User: The target is a bacterial DUF374 domain-containing protein.

Target sequence: MLPWLISVAVRVLAATWRVERPPWPVEGPCVVALWHGHQLPMIALHRGRNLVAMTSLSRDGGLVAAVLTRLGYSVLRGSSSRGGAEALMACVLALREGRSPALAVDGPRGPAGSVAPGAEALARAGRVPVVFGRVLAAGWRARSWDRFLVPWPFAKVVLEYGLWSTEDGPLEAAMARFREP

Starting binder: MNLNLPKEDKAAIRELLKAYLDYYDKNGPEGGPYFPGGPSEDATLEEMKEMYRRAKDYYKRLA

In silico complex, binder last:
Amino acid sequence: MLPWLISVAVRVLAATWRVERPPWPVEGPCVVALWHGHQLPMIALHRGRNLVAMTSLSRDGGLVAAVLTRLGYSVLRGSSSRGGAEALMACVLALREGRSPALAVDGPRGPAGSVAPGAEALARAGRVPVVFGRVLAAGWRARSWDRFLVPWPFAKVVLEYGLWSTEDGPLEAAMARFREP
Amino acid sequence: MNLNLPKEDKAAIRELLKAYLDYYDKNGPEGGPYFPGGPSEDATLEEMKEMYRRAKDYYKRLA
């Protein structure tokens, strides 16, 4: 019941937004890189893009996985020590099956705007580009390290995308201009 | 886990495993949660070391 209610609330909220959406920059599978604090609007606005969302094995990760499934996402849970490599393998296999893993490049613990090497490593292994994005919107911001964004009802929500390929040098350099001001 | 995979899939998986193992070797265990499919952020040091050992085993077995 709770995951269903949350998924409905997310869909209703997103339906009120005035979204400015540029064309999706690739055809076929990619790695989707986002800022941890933008995950709610990104989740709400990219349903149907054949994305695979990553969640943790924690109790909170279980709730998030259930909500994401109700929103239409495939979900990969993180690794446990006993299953160590299986989630890493699953990420590569998802790309090979034509799906696009999505992950926050500054999570799980920040600092905000940092770019960990995992998204680039996955993209190189899968021979796919990275689509990276940010959200510009007025909204409520949590006091957490990621300043988790919930855009107000009826807010203007602007999506911006960048594209990175393996010939473009480090992903971190490409994403530097997409940090929040 | 089923390791009977096409050659190209094995190579791709090995490449990601190599990147993970190299990152761990350079930065220590605390970097693991930042990799897609890596350990949970609340994993203990011993759990992170065990995941490293298992990833290394898979890397060798997928050769």
């Amino acid at each position: 019941m709770l995951p269903w209610l949350i998924s409905v609330a997310v869909r209703v909220l997103a339906a009120t937004w005035r979204v400015e959406r540029p064309p999706w920059p690739v055809e076929g599978p990619c790695v989707v890189a986002l800022w941890h604090g933008h995950q709610l609007p990104m989740i709400a606005l990219h349903r149907g893009r054949n994305l695979v969302a990553m969640t943790s094995l924690s109790r909170d990760g279980g709730l998030v996985a259930a909500v994401l499934t109700r929103l239409g996402y495939s979900v990969l849970r993180g690794s446990s020590s006993r299953g160590g490599a299986e989630a890493l393998m699953a990420c590569v296999l998802a790309l090979r099956e034509g799906r696009s893993p999505a992950l926050a490049v500054d999570g799980p613990r920040g600092p905000a705007g940092s770019v960990a090497p995992g998204a680039e490593a996955l993209a190189r292994a899968g021979r796919v580009p990275v689509v990276f994005g940010r959200v510009l919107a007025a909204g409520w911001r949590a006091r957490s390290w990621d300043r988790f964004l919930v855009p107000w009802p009826f807010a203007k929500v602007v999506l911006e995308y960048g594209l990175w390929s393996t010939e473009d040098g480090p992903l971190e350099a490409a994403m530097a201009r997409f940090r929040e001001p | 886990m089923n390791l009977n995979l096409p050659k190209e899939d094995k190579a791709a998986i090995r490449e990601l495993l190599k990147a993970y193992l190299d990152y761990y070797d350079k930065n220590g265990p605390e970097g693991g949660p930042y990799f897609p499919g890596g350990p949970s952020e609340d994993a203990t040091l011993e759990e992170m070391k065990e995941m490293y050992r298992r990833a290394k085993d898979y890397y060798k077995r997928l050769a």

Advisor: All the structures and outcomes discussed here are model predictions, and none is a laboratory measurement.

User: What does N2Y/G37F do to the binder?

Advisor: The modelled interaction stays about as strong, so the starting design stands. In the binder's loops, Tyr2 gains contact with target Met89 and Leu93, while Phe37 trades a backbone hydrogen bond to target Ser79 for packing against Met54 and Ala87. Binder Met1 and Pro33 lose their contacts, so gains and losses may cancel.

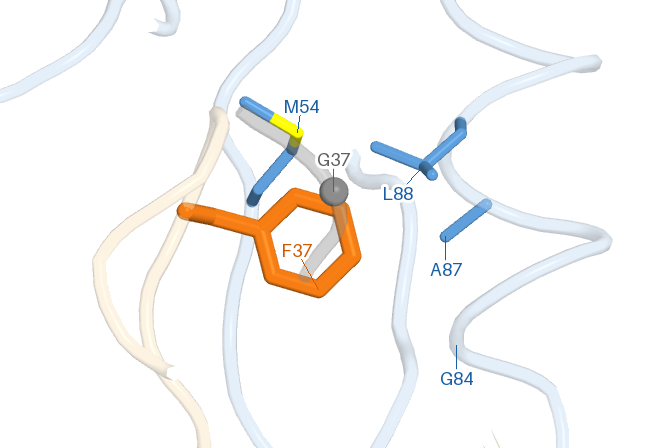
G37F near target Met54, Ala87 and Leu88, with the old binder laid onto the new pose; the old side chain is gray, the new one orange and target residues blue. Throughout, dashed lines are the polar contacts of just the one model drawn; the text goes by what most predictions agree on, which may be fewer bonds.

User: How does E47T fare?

Advisor: Predicted binding is essentially unchanged, and the change is dropped. In the binder's third helix, threonine rests against target Ser81 as glutamate does, suggesting that this contact needs no charge.

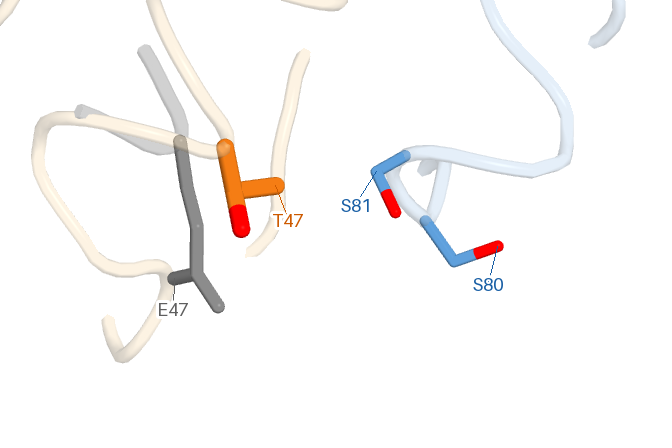
E47T beside target Ser80 and Ser81.

User: What about F35L?

Advisor: It is a poorer predicted binder, so Phe35 stays. That loop residue lies across target Pro117, Gly118 and Ala121. Leucine keeps Gly118 and reaches Leu88 but loses the others, and binder Tyr34 and Pro36 also lose contacts. A broad ring probably covers these small target residues better.

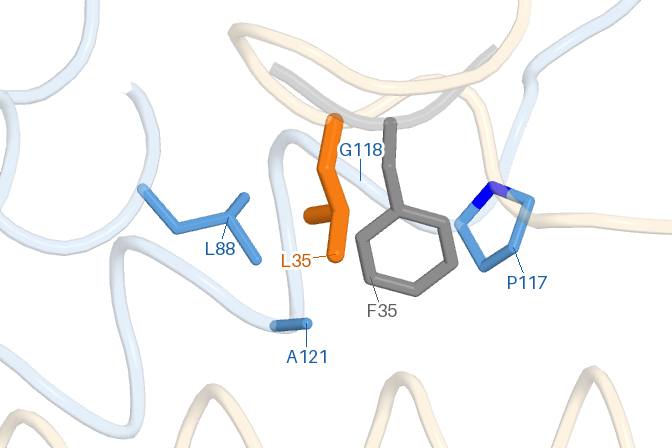
F35L with target Leu88, Pro117, Gly118 and Ala121.

User: And D9M?

Advisor: The modelled interaction gets much weaker, and the change is discarded. Asp9, in the binder's first helix, touches target Leu93 and forms a salt bridge with Arg96. With methionine, no reliable bound arrangement emerges. A hydrophobic side chain may be a poor neighbor for that positive charge.

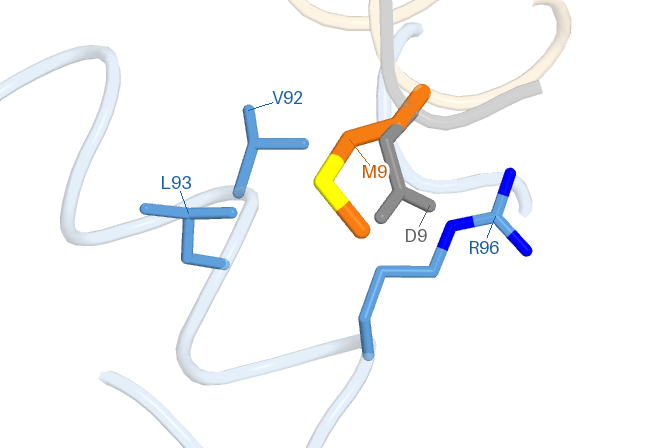
D9M near target Val92, Leu93 and Arg96.

User: What happens with D9E?

Advisor: This is expected to bind about as well, and Asp9 stays. Glutamate lies against target Leu93 and Arg96 without the salt bridge. An acidic residue nearby may therefore matter more than the exact pairing.

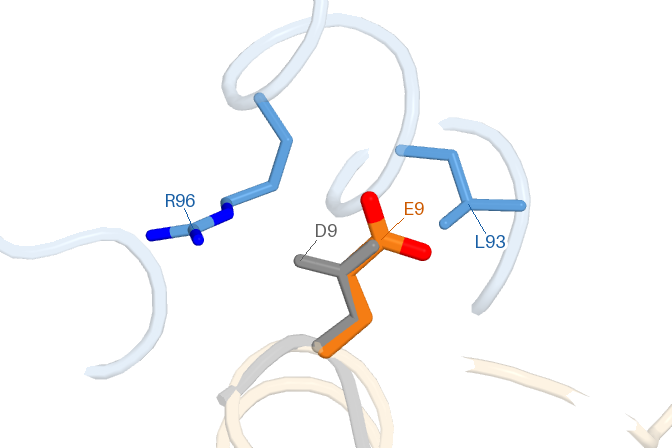
D9E beside target Leu93 and Arg96.

User: How does Y23E/G38S turn out?

Advisor: It is a better predicted binder and becomes the best design so far. Glu23, in the binder's first helix, keeps tyrosine's contact with target Pro117. In the loop, Ser38 gives up glycine's backbone hydrogen bond with target Ser79 and finds no lasting partner. These contacts don't explain the gain, and neither change can be credited alone.

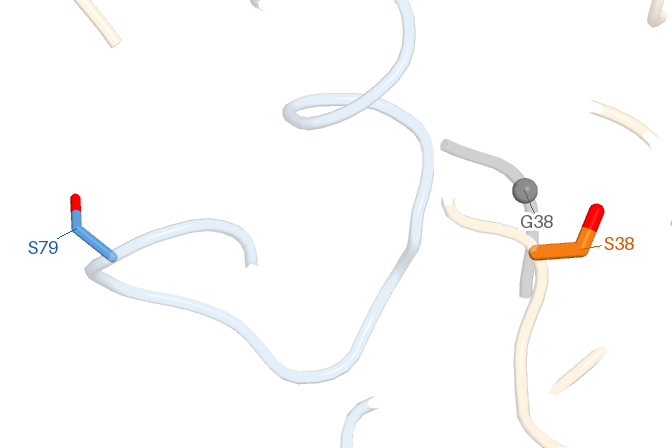
G38S near target Ser79.

User: What does E15I/A55V do on that background?

Advisor: Predicted strength holds level, so neither change is adopted. Ile15, in the binder's first helix, still touches target Ala125 but cannot form glutamate's salt bridge with Arg127. In the third helix, Val55 sits against target Ala85, which alanine only grazes. Added packing may offset the lost charge pair.

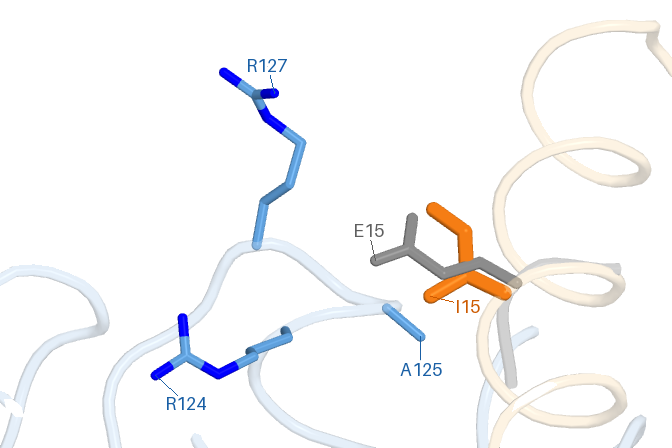
E15I with target Arg124, Ala125 and Arg127.

User: And I13V/Y34D/P36L?

Advisor: The modelled interaction is about the same, leaving the best design so far in place. In the binder's helices, the smaller Val13 loses target Leu93, and Asp34 keeps Pro108 but loses Arg109 and Ala116. In the loop, Leu36 exchanges target Cys91 for Met54, and neighboring Phe35 and Ser38 gain hydrogen bonds to the target's backbone. Losses in the helices may mask a gain in the loop.

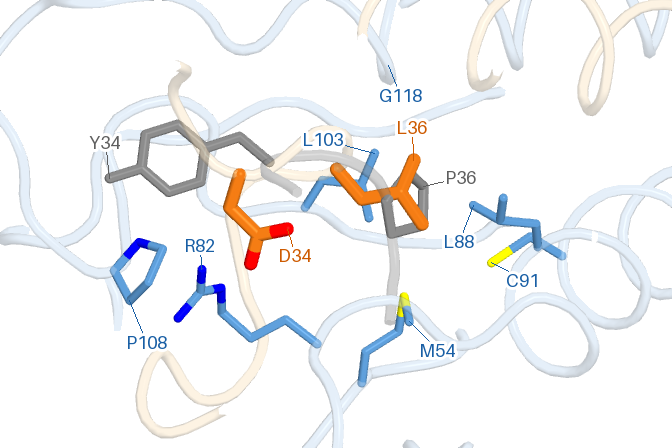
P36L and Y34D with target Met54, Leu88, Cys91, Leu103 and Pro108.

User: What comes of L17W/E23L?

Advisor: This is expected to be a far weaker binder and is set aside. Beforehand, binder Leu17 rests on target Leu88 and binder Glu23 on Pro117; afterwards, the binder cannot be placed with confidence. Tryptophan may be too bulky against the target's helix, though leucine at 23 could also be responsible.

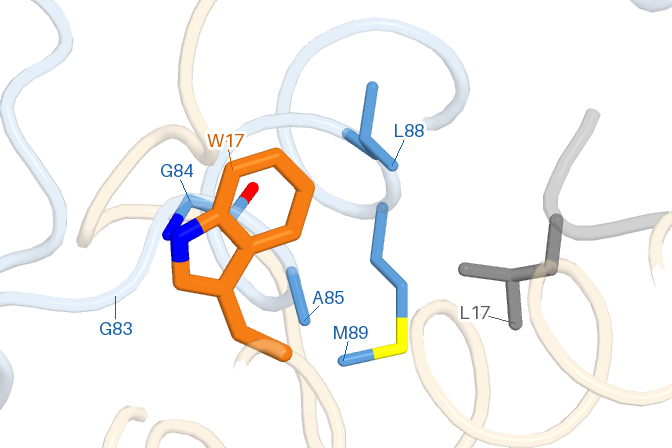
L17W near target Gly84, Ala85, Leu88 and Met89, with the variant laid onto the earlier design's pose.

User: What about P36L alone?

Advisor: The modelled interaction gets stronger, making this the best design so far. Leucine retains proline's contacts with target Leu88, Leu103 and Gly118, and reaches Met54 in place of Cys91. Binder Phe35 gains a backbone hydrogen bond with Gly118, and binder Pro39 settles against target Met54 and Thr55. Leucine plausibly fills this hydrophobic patch better while freeing the loop from proline's rigid ring. The result also suggests that I13V, Y34D or both offset its benefit earlier.

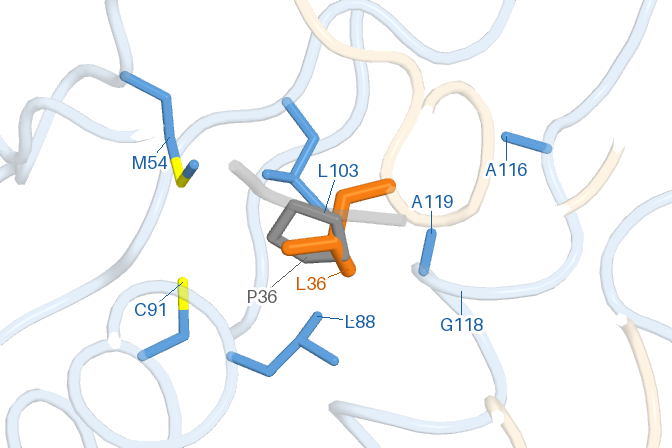
P36L among target Met54, Leu88, Cys91, Leu103 and Gly118.

User: How does P33W/P39F/A55V compare?

Advisor: It is expected to be a stronger binder, and all three changes enter the best design so far. Trp33, in the binder's second helix, reaches target Ser79, whereas proline has no stable partner. Phe39 stays against target Met54 and Thr55 and adds a backbone hydrogen bond with Ser56, possibly using the amide hydrogen that proline lacks. Val55 makes fuller contact with target Ala85. This step doesn't separate their contributions.

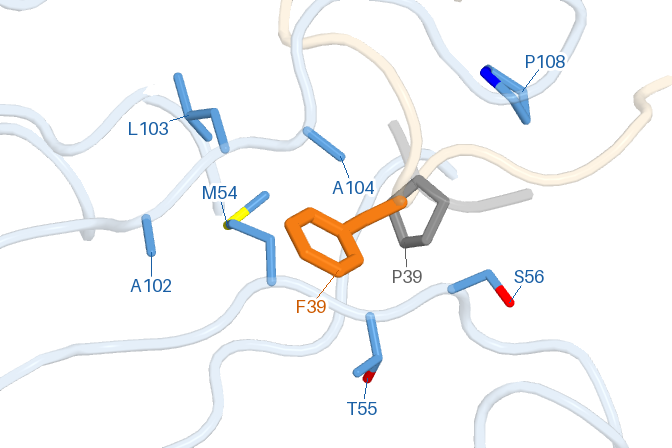
P39F beside target Met54, Thr55 and Ser56.

User: And W33N/L36M?

Advisor: Predicted binding is little different, so Trp33 and Leu36 remain. Binder Asn33 replaces packing on target Ser79 with a hydrogen bond to Ser80. Binder Met36 touches the same target residues as leucine, suggesting that either hydrophobic side chain can fill the space.

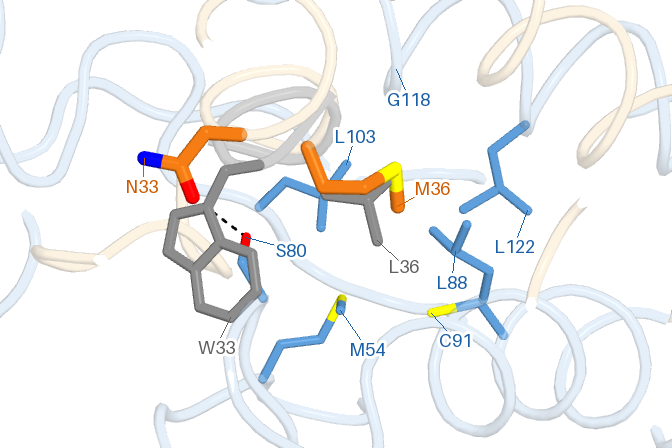
L36M and W33N with target Met54, Ser80, Leu88 and Leu103.

User: What does L36A/E47D/L62E give?

Advisor: A far poorer predicted binder, which is not carried forward. No dependable complex emerges, so there are no new contacts to compare. Binder Glu47 and Leu62, in the third helix, only brush target Ser81 and Met89, whereas Leu36 fills the patch around Met54, Leu88 and Leu103. Shrinking it to alanine is the likeliest cause, though that change isn't isolated.

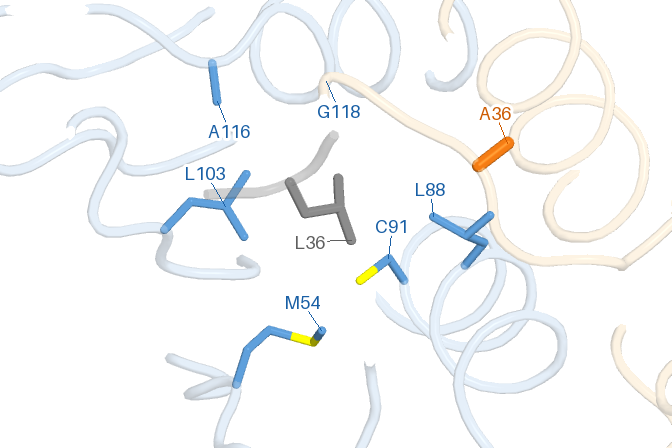
L36A near target Met54, Leu88 and Leu103, with the variant laid onto the earlier design's pose.

User: How about D9L?

Advisor: The modelled interaction gets weaker, and Asp9 is retained. Leucine still touches target Leu93 but loses Arg96, and binder Glu8 loses its own salt bridge to that arginine. Together with the methionine and glutamate results, this points to a preference for an acidic side chain.

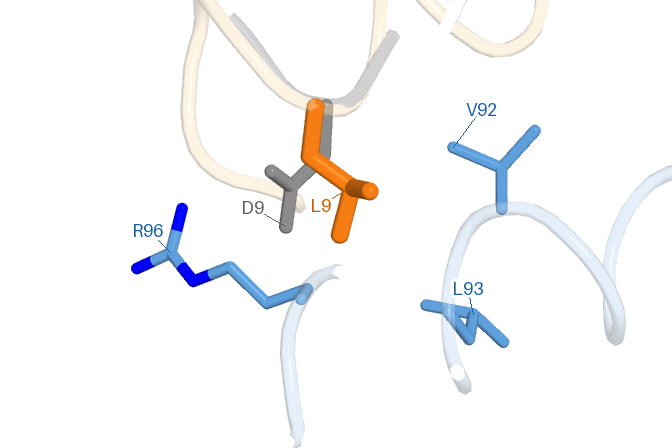
D9L near target Val92, Leu93 and Arg96.

User: And Y34K/R54K?

Advisor: It is expected to bind much as before, so the best design so far stands. Binder Lys34 loses tyrosine's packing against target Pro108 and Arg109 and only skims nearby residues. In the binder's third helix, Lys54 preserves arginine's salt bridge with target Glu86. Target Arg109 pairs with binder Asp42 in place of Glu30, which may cushion the loss.

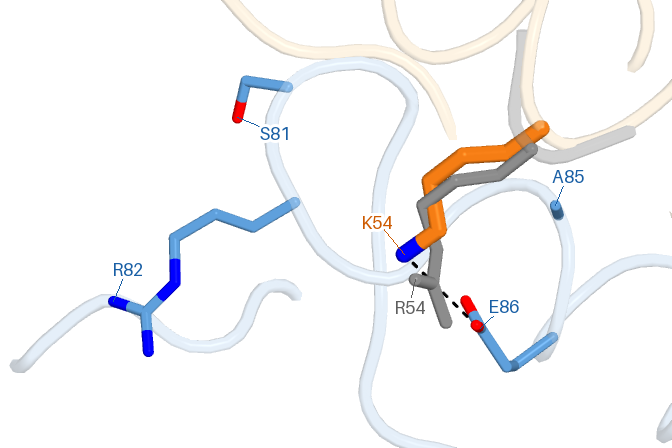
R54K with target Ser81, Arg82, Ala85 and Glu86.

User: Which design is best overall, and what does this target want?

Advisor: The best carries Y23E/P33W/P36L/G38S/P39F/A55V. It is a far better predicted binder than the start, with a confidently modelled interface.

Final binder: MNLNLPKEDKAAIRELLKAYLDEYDKNGPEGGWYFLGSFSEDATLEEMKEMYRRVKDYYKRLA

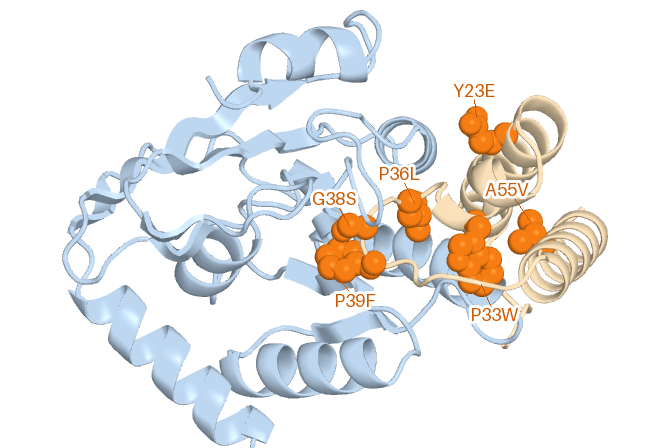
The whole final complex, with the target pale blue, the binder pale orange and side chains that differ from the start as orange spheres.

The predictions favor hydrophobic coverage of target Leu88, Met89, Val92 and Leu93, supplied by binder Ile13, Leu16 and Leu17, with Met51, Val55 and Tyr58 covering the same target helix from Gly84 to Met89. In the binder's loop, they favor an aromatic ring at 35 over target Pro117, Gly118 and Ala121, and leucine or perhaps methionine at 36 against target Met54, Leu88 and Leu103. Backbone hydrogen bonds from binder Phe35, Ser38 and Phe39 appear to secure that loop.

At the edge, they favor aspartate or glutamate at binder position 9, facing target Arg96. Either arginine or lysine at binder position 54 can pair with target Glu86, and positions 15, 33, 34 and 47 seem more forgiving.

The predictions argue against methionine or leucine at binder position 9 and leucine at 35. Tryptophan at 17 and alanine at 36 also look risky, although each appears only alongside other changes.